# Substitutions in a Helical Minibinder Against a GGDEF Domain

## The starting design

The starting design is a helical minibinder of 85 residues, modelled against a GGDEF domain-containing protein from a Campylobacterota bacterium.

Target sequence: MKNRLIQQIHENFITYLEKILEHTHEYEYRKRRYKVEYTIALYIAKESIDSEYIRKHVRDTDKLVVLDSNLVAMIFDFADEEAGFKAAENILSFIEPKLSNDEIYISVVNSKDAIDVDEHIRKALNLLMENIESGFRDIPEYPIF

Starting binder sequence: MSEEAEEKVDRLMGVLGEEAREEAIPILRALASDDPEAKKVAKKQLIELIYRAVGGDKAKMRKANRLAYFAVKAFVEERERRARQ

All structures and binding effects here are computed predictions, not experimental measurements.

The binder's fourth helix supplies most of the interface. It lies against a target helix bearing E81, E82, F85, K86, E89, L92 and E96, and against the target's C-terminal loop, from F136 to F145. The binder's third helix also touches that loop, while its R11, on the first helix, forms a salt bridge with target E82. The site is rich in acidic side chains, with hydrophobic ones among them.

Every binder residue discussed is numbered 73 or lower, and every target residue 81 or higher. Each mutant is built from, and compared with, the incumbent: the best design so far, initially the starting one.

## M61Y

Binder M61, on the fourth helix, rests against I139 in the target loop. Changing it to tyrosine is predicted to weaken binding greatly, so methionine stays.

Y61 still touches I139, but binder I47 and N65 no longer do, and K58 loses its salt bridge to target D102. A rigid ring probably crowds a space where flexible methionine lets its neighbours approach.

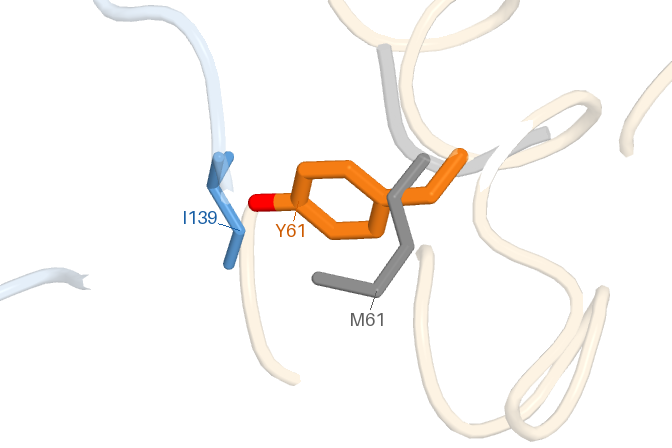
M61Y beside target I139, with the old side chain in gray, the new one in orange and target residues in blue. Here and below, any dashes link polar atoms that lie close in one sampled model; the text counts only contacts that most of the models share.

## L31F and A68V

L31, on the binder's second helix, only grazes target I144 and F145, and A68, on the fourth, makes no lasting contact with the target. With both enlarged, the mutant underperforms in silico and is set aside.

F31 settles against I144 and V68 gains nothing, while binder I47 and M61 both lose target I139. The added bulk may shift the helices, though either substitution could be responsible.

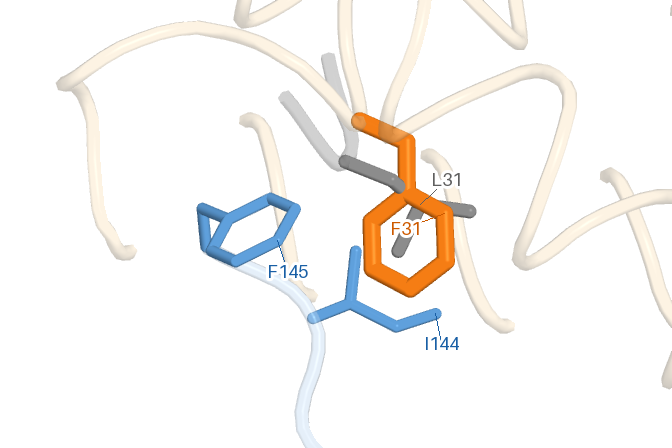
L31F with target I144 and F145.

## R66S

Binder R66 faces the target helix, forming salt bridges with E82 and E89 and lying against F85 and the like-charged K86. Serine here is predicted to weaken binding, and arginine is retained.

S66 touches only target Y142. Removing the positive charge beside K86, and a new salt bridge from binder K73 to target D113, apparently cannot repay the loss of arginine's reach and charge pairing.

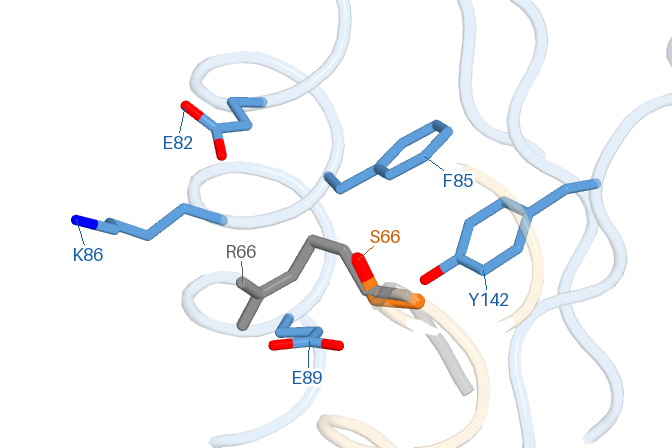
R66S with target E82, F85, K86, E89 and Y142.

## N65W

Binder N65, midway along the fourth helix, touches target I139 and hydrogen-bonds to the backbone of P140. The tryptophan mutant outperforms the starting design in silico by a wide margin and becomes the incumbent.

W65 lies against target F136, I139, Y142 and F145 and hydrogen-bonds to E141. Nearby, binder K43 gains F145 and R62 gains I139, although I47 leaves I139 and R66 loses its salt bridge to E82. The likely explanation is that the indole covers a hydrophobic patch too broad for asparagine, while still offering a hydrogen-bond donor.

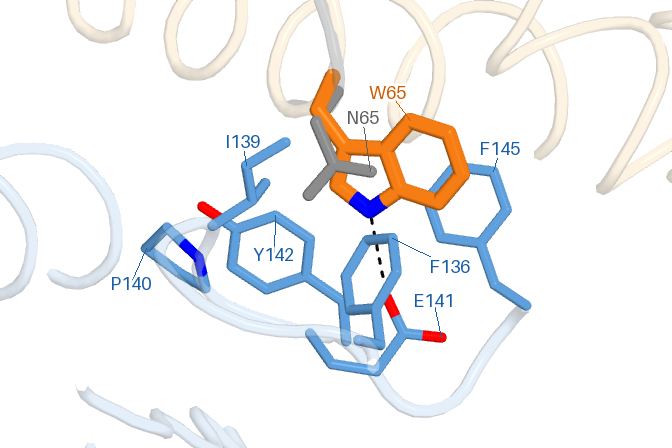
N65W with target F136, I139, P140, E141, Y142 and F145.

## W65V

Valine now replaces the binder tryptophan that spans the target loop from F136 to F145. The substitution is predicted to weaken binding sharply, and W65 remains.

V65 keeps I139, Y142 and F145 but loses F136 and the hydrogen bond to E141. The contacts of binder I47 with I139 and R66 with E82 return, to little avail. Hydrophobicity alone seems insufficient: tryptophan's breadth, and perhaps its ring NH, matter too.

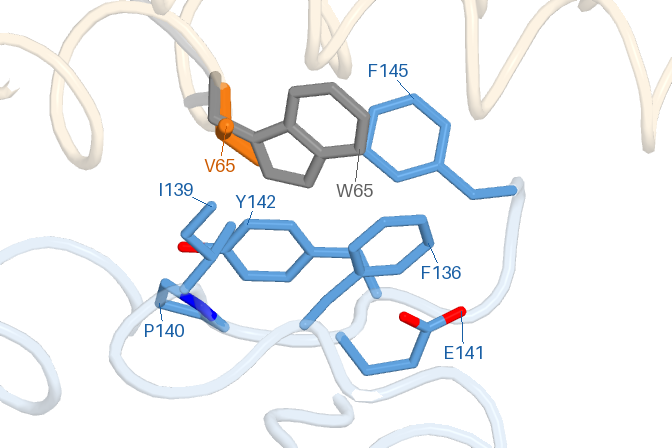
W65V with target F136, I139, P140, E141, Y142 and F145.

## F70V

Binder F70 lies on the target helix, across E81, E82 and F85. With valine in its place, the design underperforms in silico, leaving the incumbent unchanged.

V70 reaches only E82. Binder W65 gains a hydrogen bond to the P140 backbone and R66 regains E82, but these probably do not compensate for losing the ring that meets target F85.

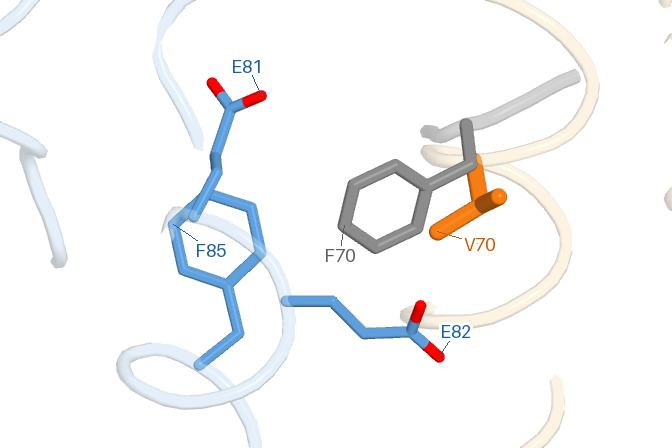
F70V with target E81, E82 and F85.

## F70W

The same binder phenylalanine, in contact with target E81, E82 and F85, becomes tryptophan. This is predicted to weaken binding substantially and is not carried forward.

W70 touches both glutamates and hydrogen-bonds to E82, yet it misses F85, as valine does. Binder R11 also loses its salt bridge to E82. The larger ring seems unable to sit where phenylalanine sits, so a side chain that suits position 65 need not suit another position on the same helix.

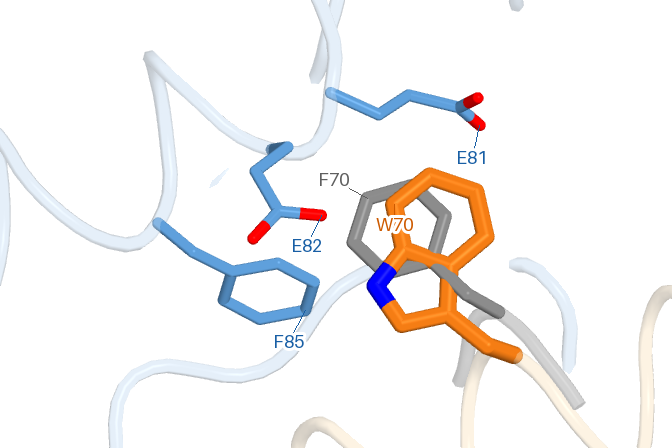
F70W with target E81, E82 and F85.

## F70V and V72T

This mutant pairs valine at binder position 70, where phenylalanine meets target E81, E82 and F85, with threonine at 72, where valine meets I144. It underperforms heavily in silico, and neither substitution is kept.

V70 again touches only E82, and T72 merely brushes I144 and F145. Since F70V alone costs less, V72T probably adds a penalty. Threonine resembles valine in shape but brings a hydroxyl to a nonpolar contact.

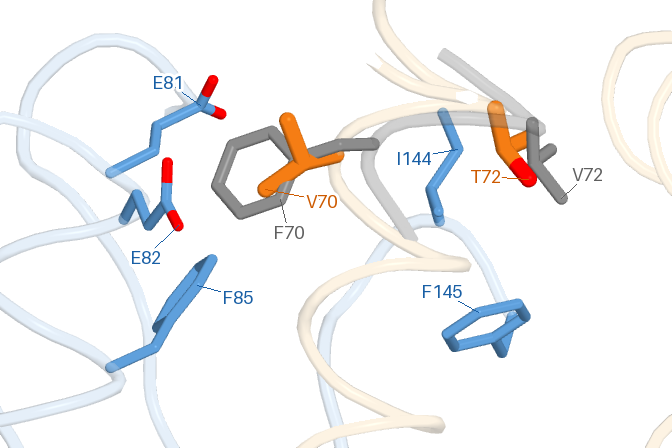
F70V and V72T with target E81, E82, F85, I144 and F145.

## R62L and F70H

Binder R62 links the target's helix and loop: it lies along L92, I139 and P140, forms a salt bridge with E96 and hydrogen-bonds to the D138 backbone. Here it becomes leucine, while F70, over E81, E82 and F85, becomes histidine. The pair is predicted to weaken binding severely, so the incumbent stands.

The mutant cannot be placed reliably on the target. Leucine lacks arginine's polar tip and histidine is more polar than phenylalanine, but their effects cannot be separated.

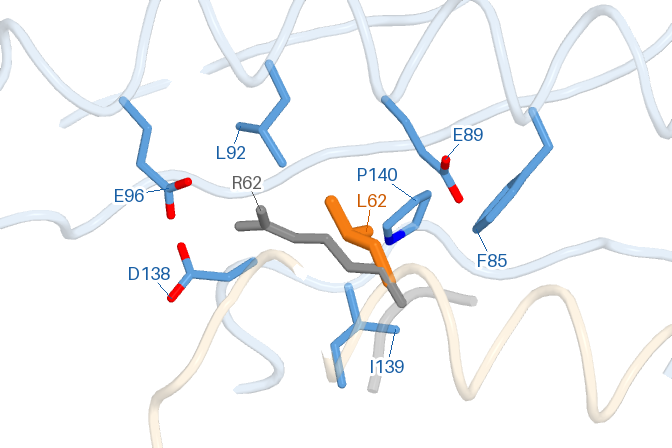
R62L with target F85, E89, L92, E96, D138, I139 and P140.

## K58L and V72I

Binder K58 forms salt bridges with target E96, D102 and D138, but also sits near the positive R137. At the other end of the interface, V72 touches I144. With leucine at 58 and isoleucine at 72, the mutant outperforms the incumbent in silico and takes its place, with W65 retained.

L58 rests against D138, without lysine's salt bridges or its repulsion from R137. I72 reaches F145 as well as I144. Fuller hydrophobic contact may help, and lysine's salt bridges may be worth little if exposed to water, but neither substitution can be credited alone.

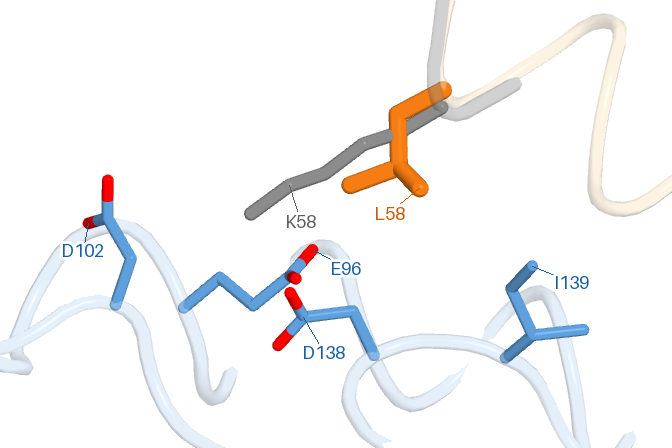
K58L with target E96, D102, D138 and I139.

## K43F and F70Y

K43, on the binder's third helix, lies against target F136 and F145 and pairs with E141, while F70 covers E81, E82 and F85. Changing them to phenylalanine and tyrosine, respectively, is predicted to weaken binding greatly. Both substitutions are dropped.

No dependable binding arrangement emerges. The missing charge at 43, the added hydroxyl at 70, or both could be the cause.

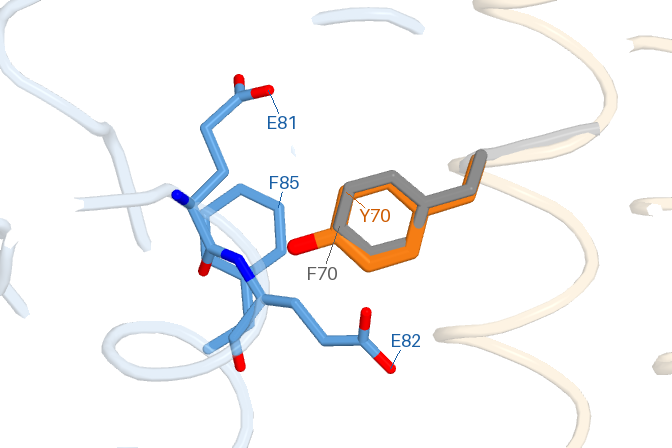
F70Y, with the mutant laid onto the earlier design's pose, beside target E81, E82 and F85.

## Y69N

Binder Y69 hydrogen-bonds to target E81 and nestles among F85, Y142, I144 and F145. The asparagine mutant falls far behind the incumbent in silico, so tyrosine stays.

Its position on the target is too uncertain for contacts to be read. Asparagine can form hydrogen bonds, but it probably cannot replace a ring that joins the hydrophobic surfaces of the target's helix and loop.

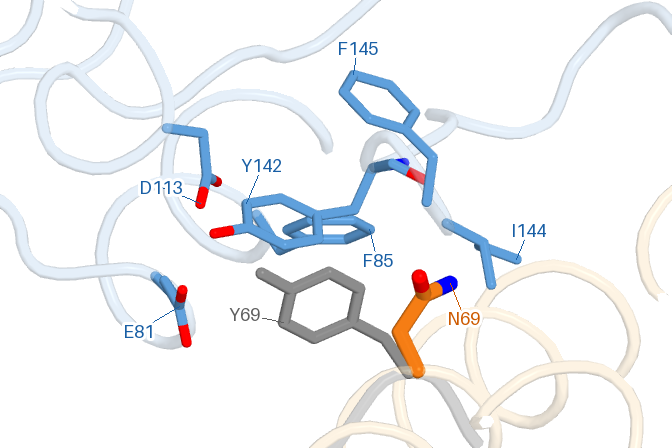
Y69N with target E81, F85, D113, Y142, I144 and F145.

## L58K and R62N

Binder L58, against target D138, reverts to lysine. R62, which now touches E89 along with L92, E96 and the loop from D138 to P140, becomes asparagine. Together they are predicted to weaken binding markedly, and the incumbent holds.

K58 pairs with E96, but N62 touches only E89, and binder W65 loses its hydrogen bond to E141. A salt bridge to E96 from another position apparently does not replace arginine's wider network, although the reversion may contribute to the loss.

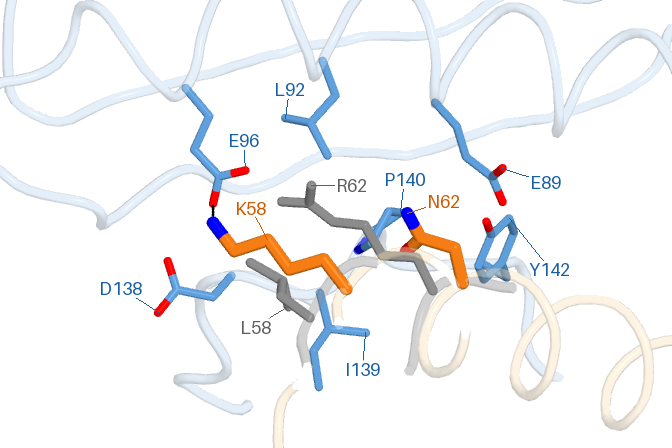
R62N and L58K with target E89, L92, E96, D138, I139, P140 and Y142.

## R62W and R66K

Binder R62 pairs with target E96 and reaches the loop, while R66 pairs with E89 and lies against F85, K86 and Y142. With tryptophan at 62 and lysine at 66, the design underperforms by a large margin in silico and is discarded.

The prediction yields no trustworthy complex. Tryptophan removes a charge and lysine offers fewer hydrogen-bond donors than arginine, but the share of each is unknown.

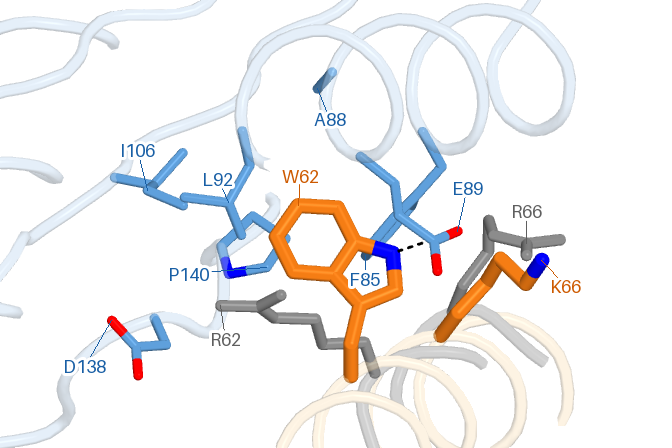
R62W and R66K with target F85, A88, E89, L92, I106, D138 and P140.

## L58F

Phenylalanine replaces binder L58, whose partner on the target is D138. The predicted weakening of binding is large, and leucine is kept.

F58 still touches D138, while binder W65 gains a hydrogen bond to the P140 backbone and R66 gains contact with E89. These contacts do not explain the result.

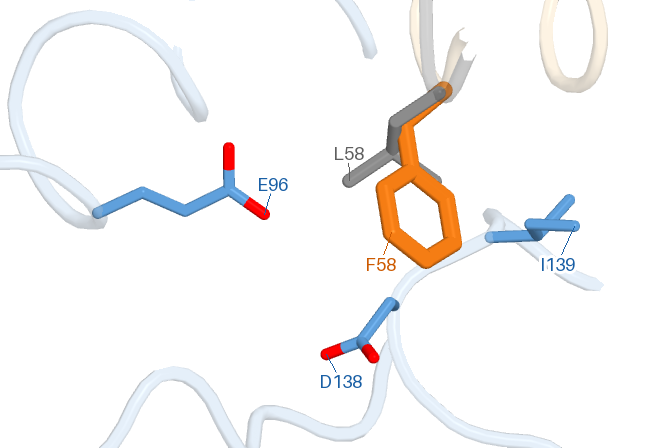
L58F with target E96, D138 and I139.

## R62Q and F70S

Glutamine replaces binder R62, which spans target E96 and the loop, and serine replaces F70, which covers E81, E82 and F85. In silico, this mutant underperforms severely, and the incumbent is unchanged.

It finds no convincing position on the target. Losing a salt bridge and an aromatic contact together plausibly loosens the fourth helix at separate points, though either loss might suffice.

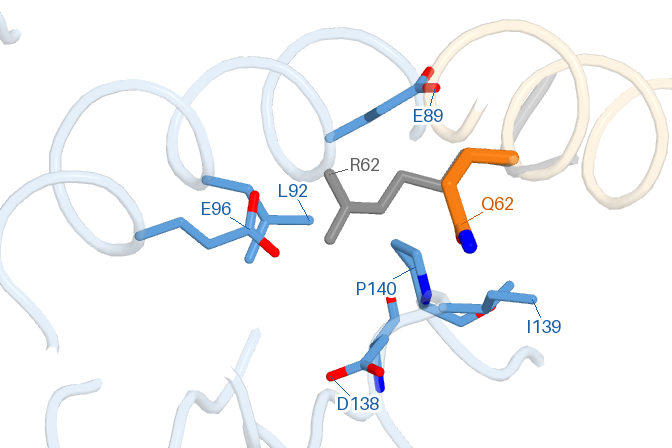
R62Q, with the mutant laid onto the earlier design's pose, beside target E89, L92, E96, D138, I139 and P140.

## R66M

Binder R66, paired with target E89 and lying against F85, K86 and Y142, becomes methionine, which is long but uncharged. This is predicted to weaken binding greatly, so arginine stays.

M66 keeps only F85. Binder R11 loses E82 and R62 loses L92, while K39 and K73 gain F145, suggesting that the binder shifts. Serine and methionine both give up the salt bridge to E89, so charge probably matters here as well as length.

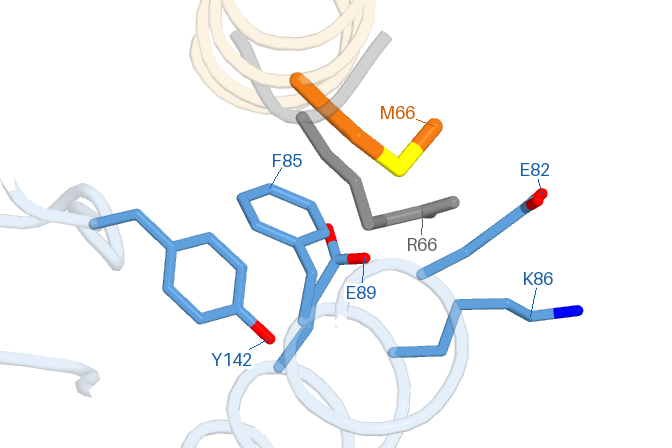
R66M with target E82, F85, K86, E89 and Y142.

## R62K

Lysine preserves the charge of binder R62, which pairs with target E96, hydrogen-bonds to the D138 backbone and touches E89, L92, I139 and P140. The mutant underperforms drastically in silico and is not adopted.

Its placement on the target is unreliable. Because this substitution comes alone, it points to a need for arginine itself. The flat guanidinium group can donate hydrogen bonds in several directions, and the shorter lysine may be unable to serve E96 and the loop backbone together.

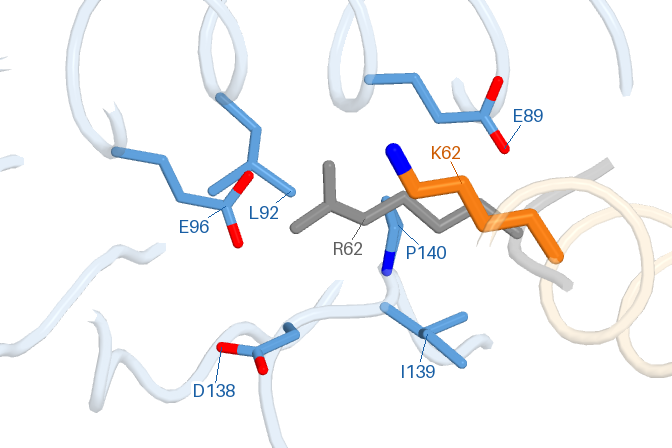
R62K with target E89, L92, E96, D138, I139 and P140.

## F70N

Asparagine replaces binder F70 over target E81, E82 and F85. It is predicted to weaken binding severely, and phenylalanine remains.

No credible bound arrangement is obtained. Considered with valine and tryptophan, this small polar residue suggests that the position needs a nonpolar ring of suitable size to meet F85.

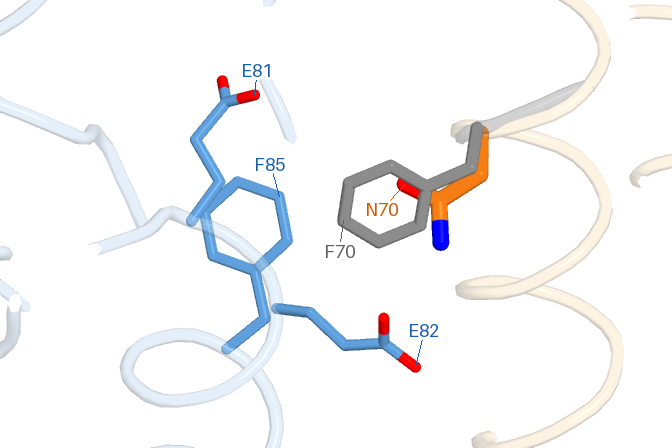
F70N, with the mutant laid onto the earlier design's pose, beside target E81, E82 and F85.

## The final design

The best design overall carries K58L, N65W and V72I. It far outperforms the starting design in silico, and its interface is predicted with confidence.

Final binder sequence: MSEEAEEKVDRLMGVLGEEAREEAIPILRALASDDPEAKKVAKKQLIELIYRAVGGDLAKMRKAWRLAYFAIKAFVEERERRARQ

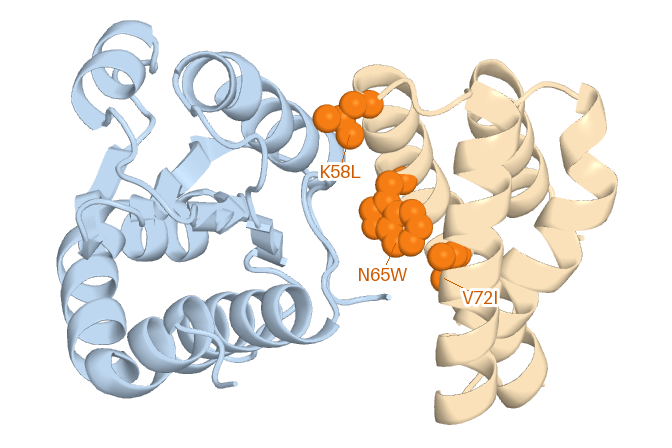
The final complex, with the target in pale blue, the binder in pale orange and the side chains that differ from the start as orange spheres.

## What this target wants from a binder

The predictions favor a helix that engages the target's acidic helix and C-terminal loop together, with binder positions 62, 65, 66, 69 and 70 carrying the interface. Tryptophan at 65 covers the loop's hydrophobic patch and hydrogen-bonds to E141. Tyrosine at 69 joins that patch to F85 and E81, and phenylalanine at 70 fits against F85. Arginine is favored at 62, for E96 and the D138 backbone, and at 66, for E89.

Around this core, the predictions favor aliphatic side chains: methionine at 61 against target I139, and leucine at 58 together with isoleucine at 72, the latter against I144 and F145.

They disfavor aromatic rings at 58 and 61, smaller residues at 65, 69 and 70, tryptophan at 70, serine or methionine at 66, and probably a polar group at 72. Even lysine is a poor stand-in for arginine at 62. Within these models, a side chain's size and shape need to match its patch of the target as closely as its charge or hydrophobicity does.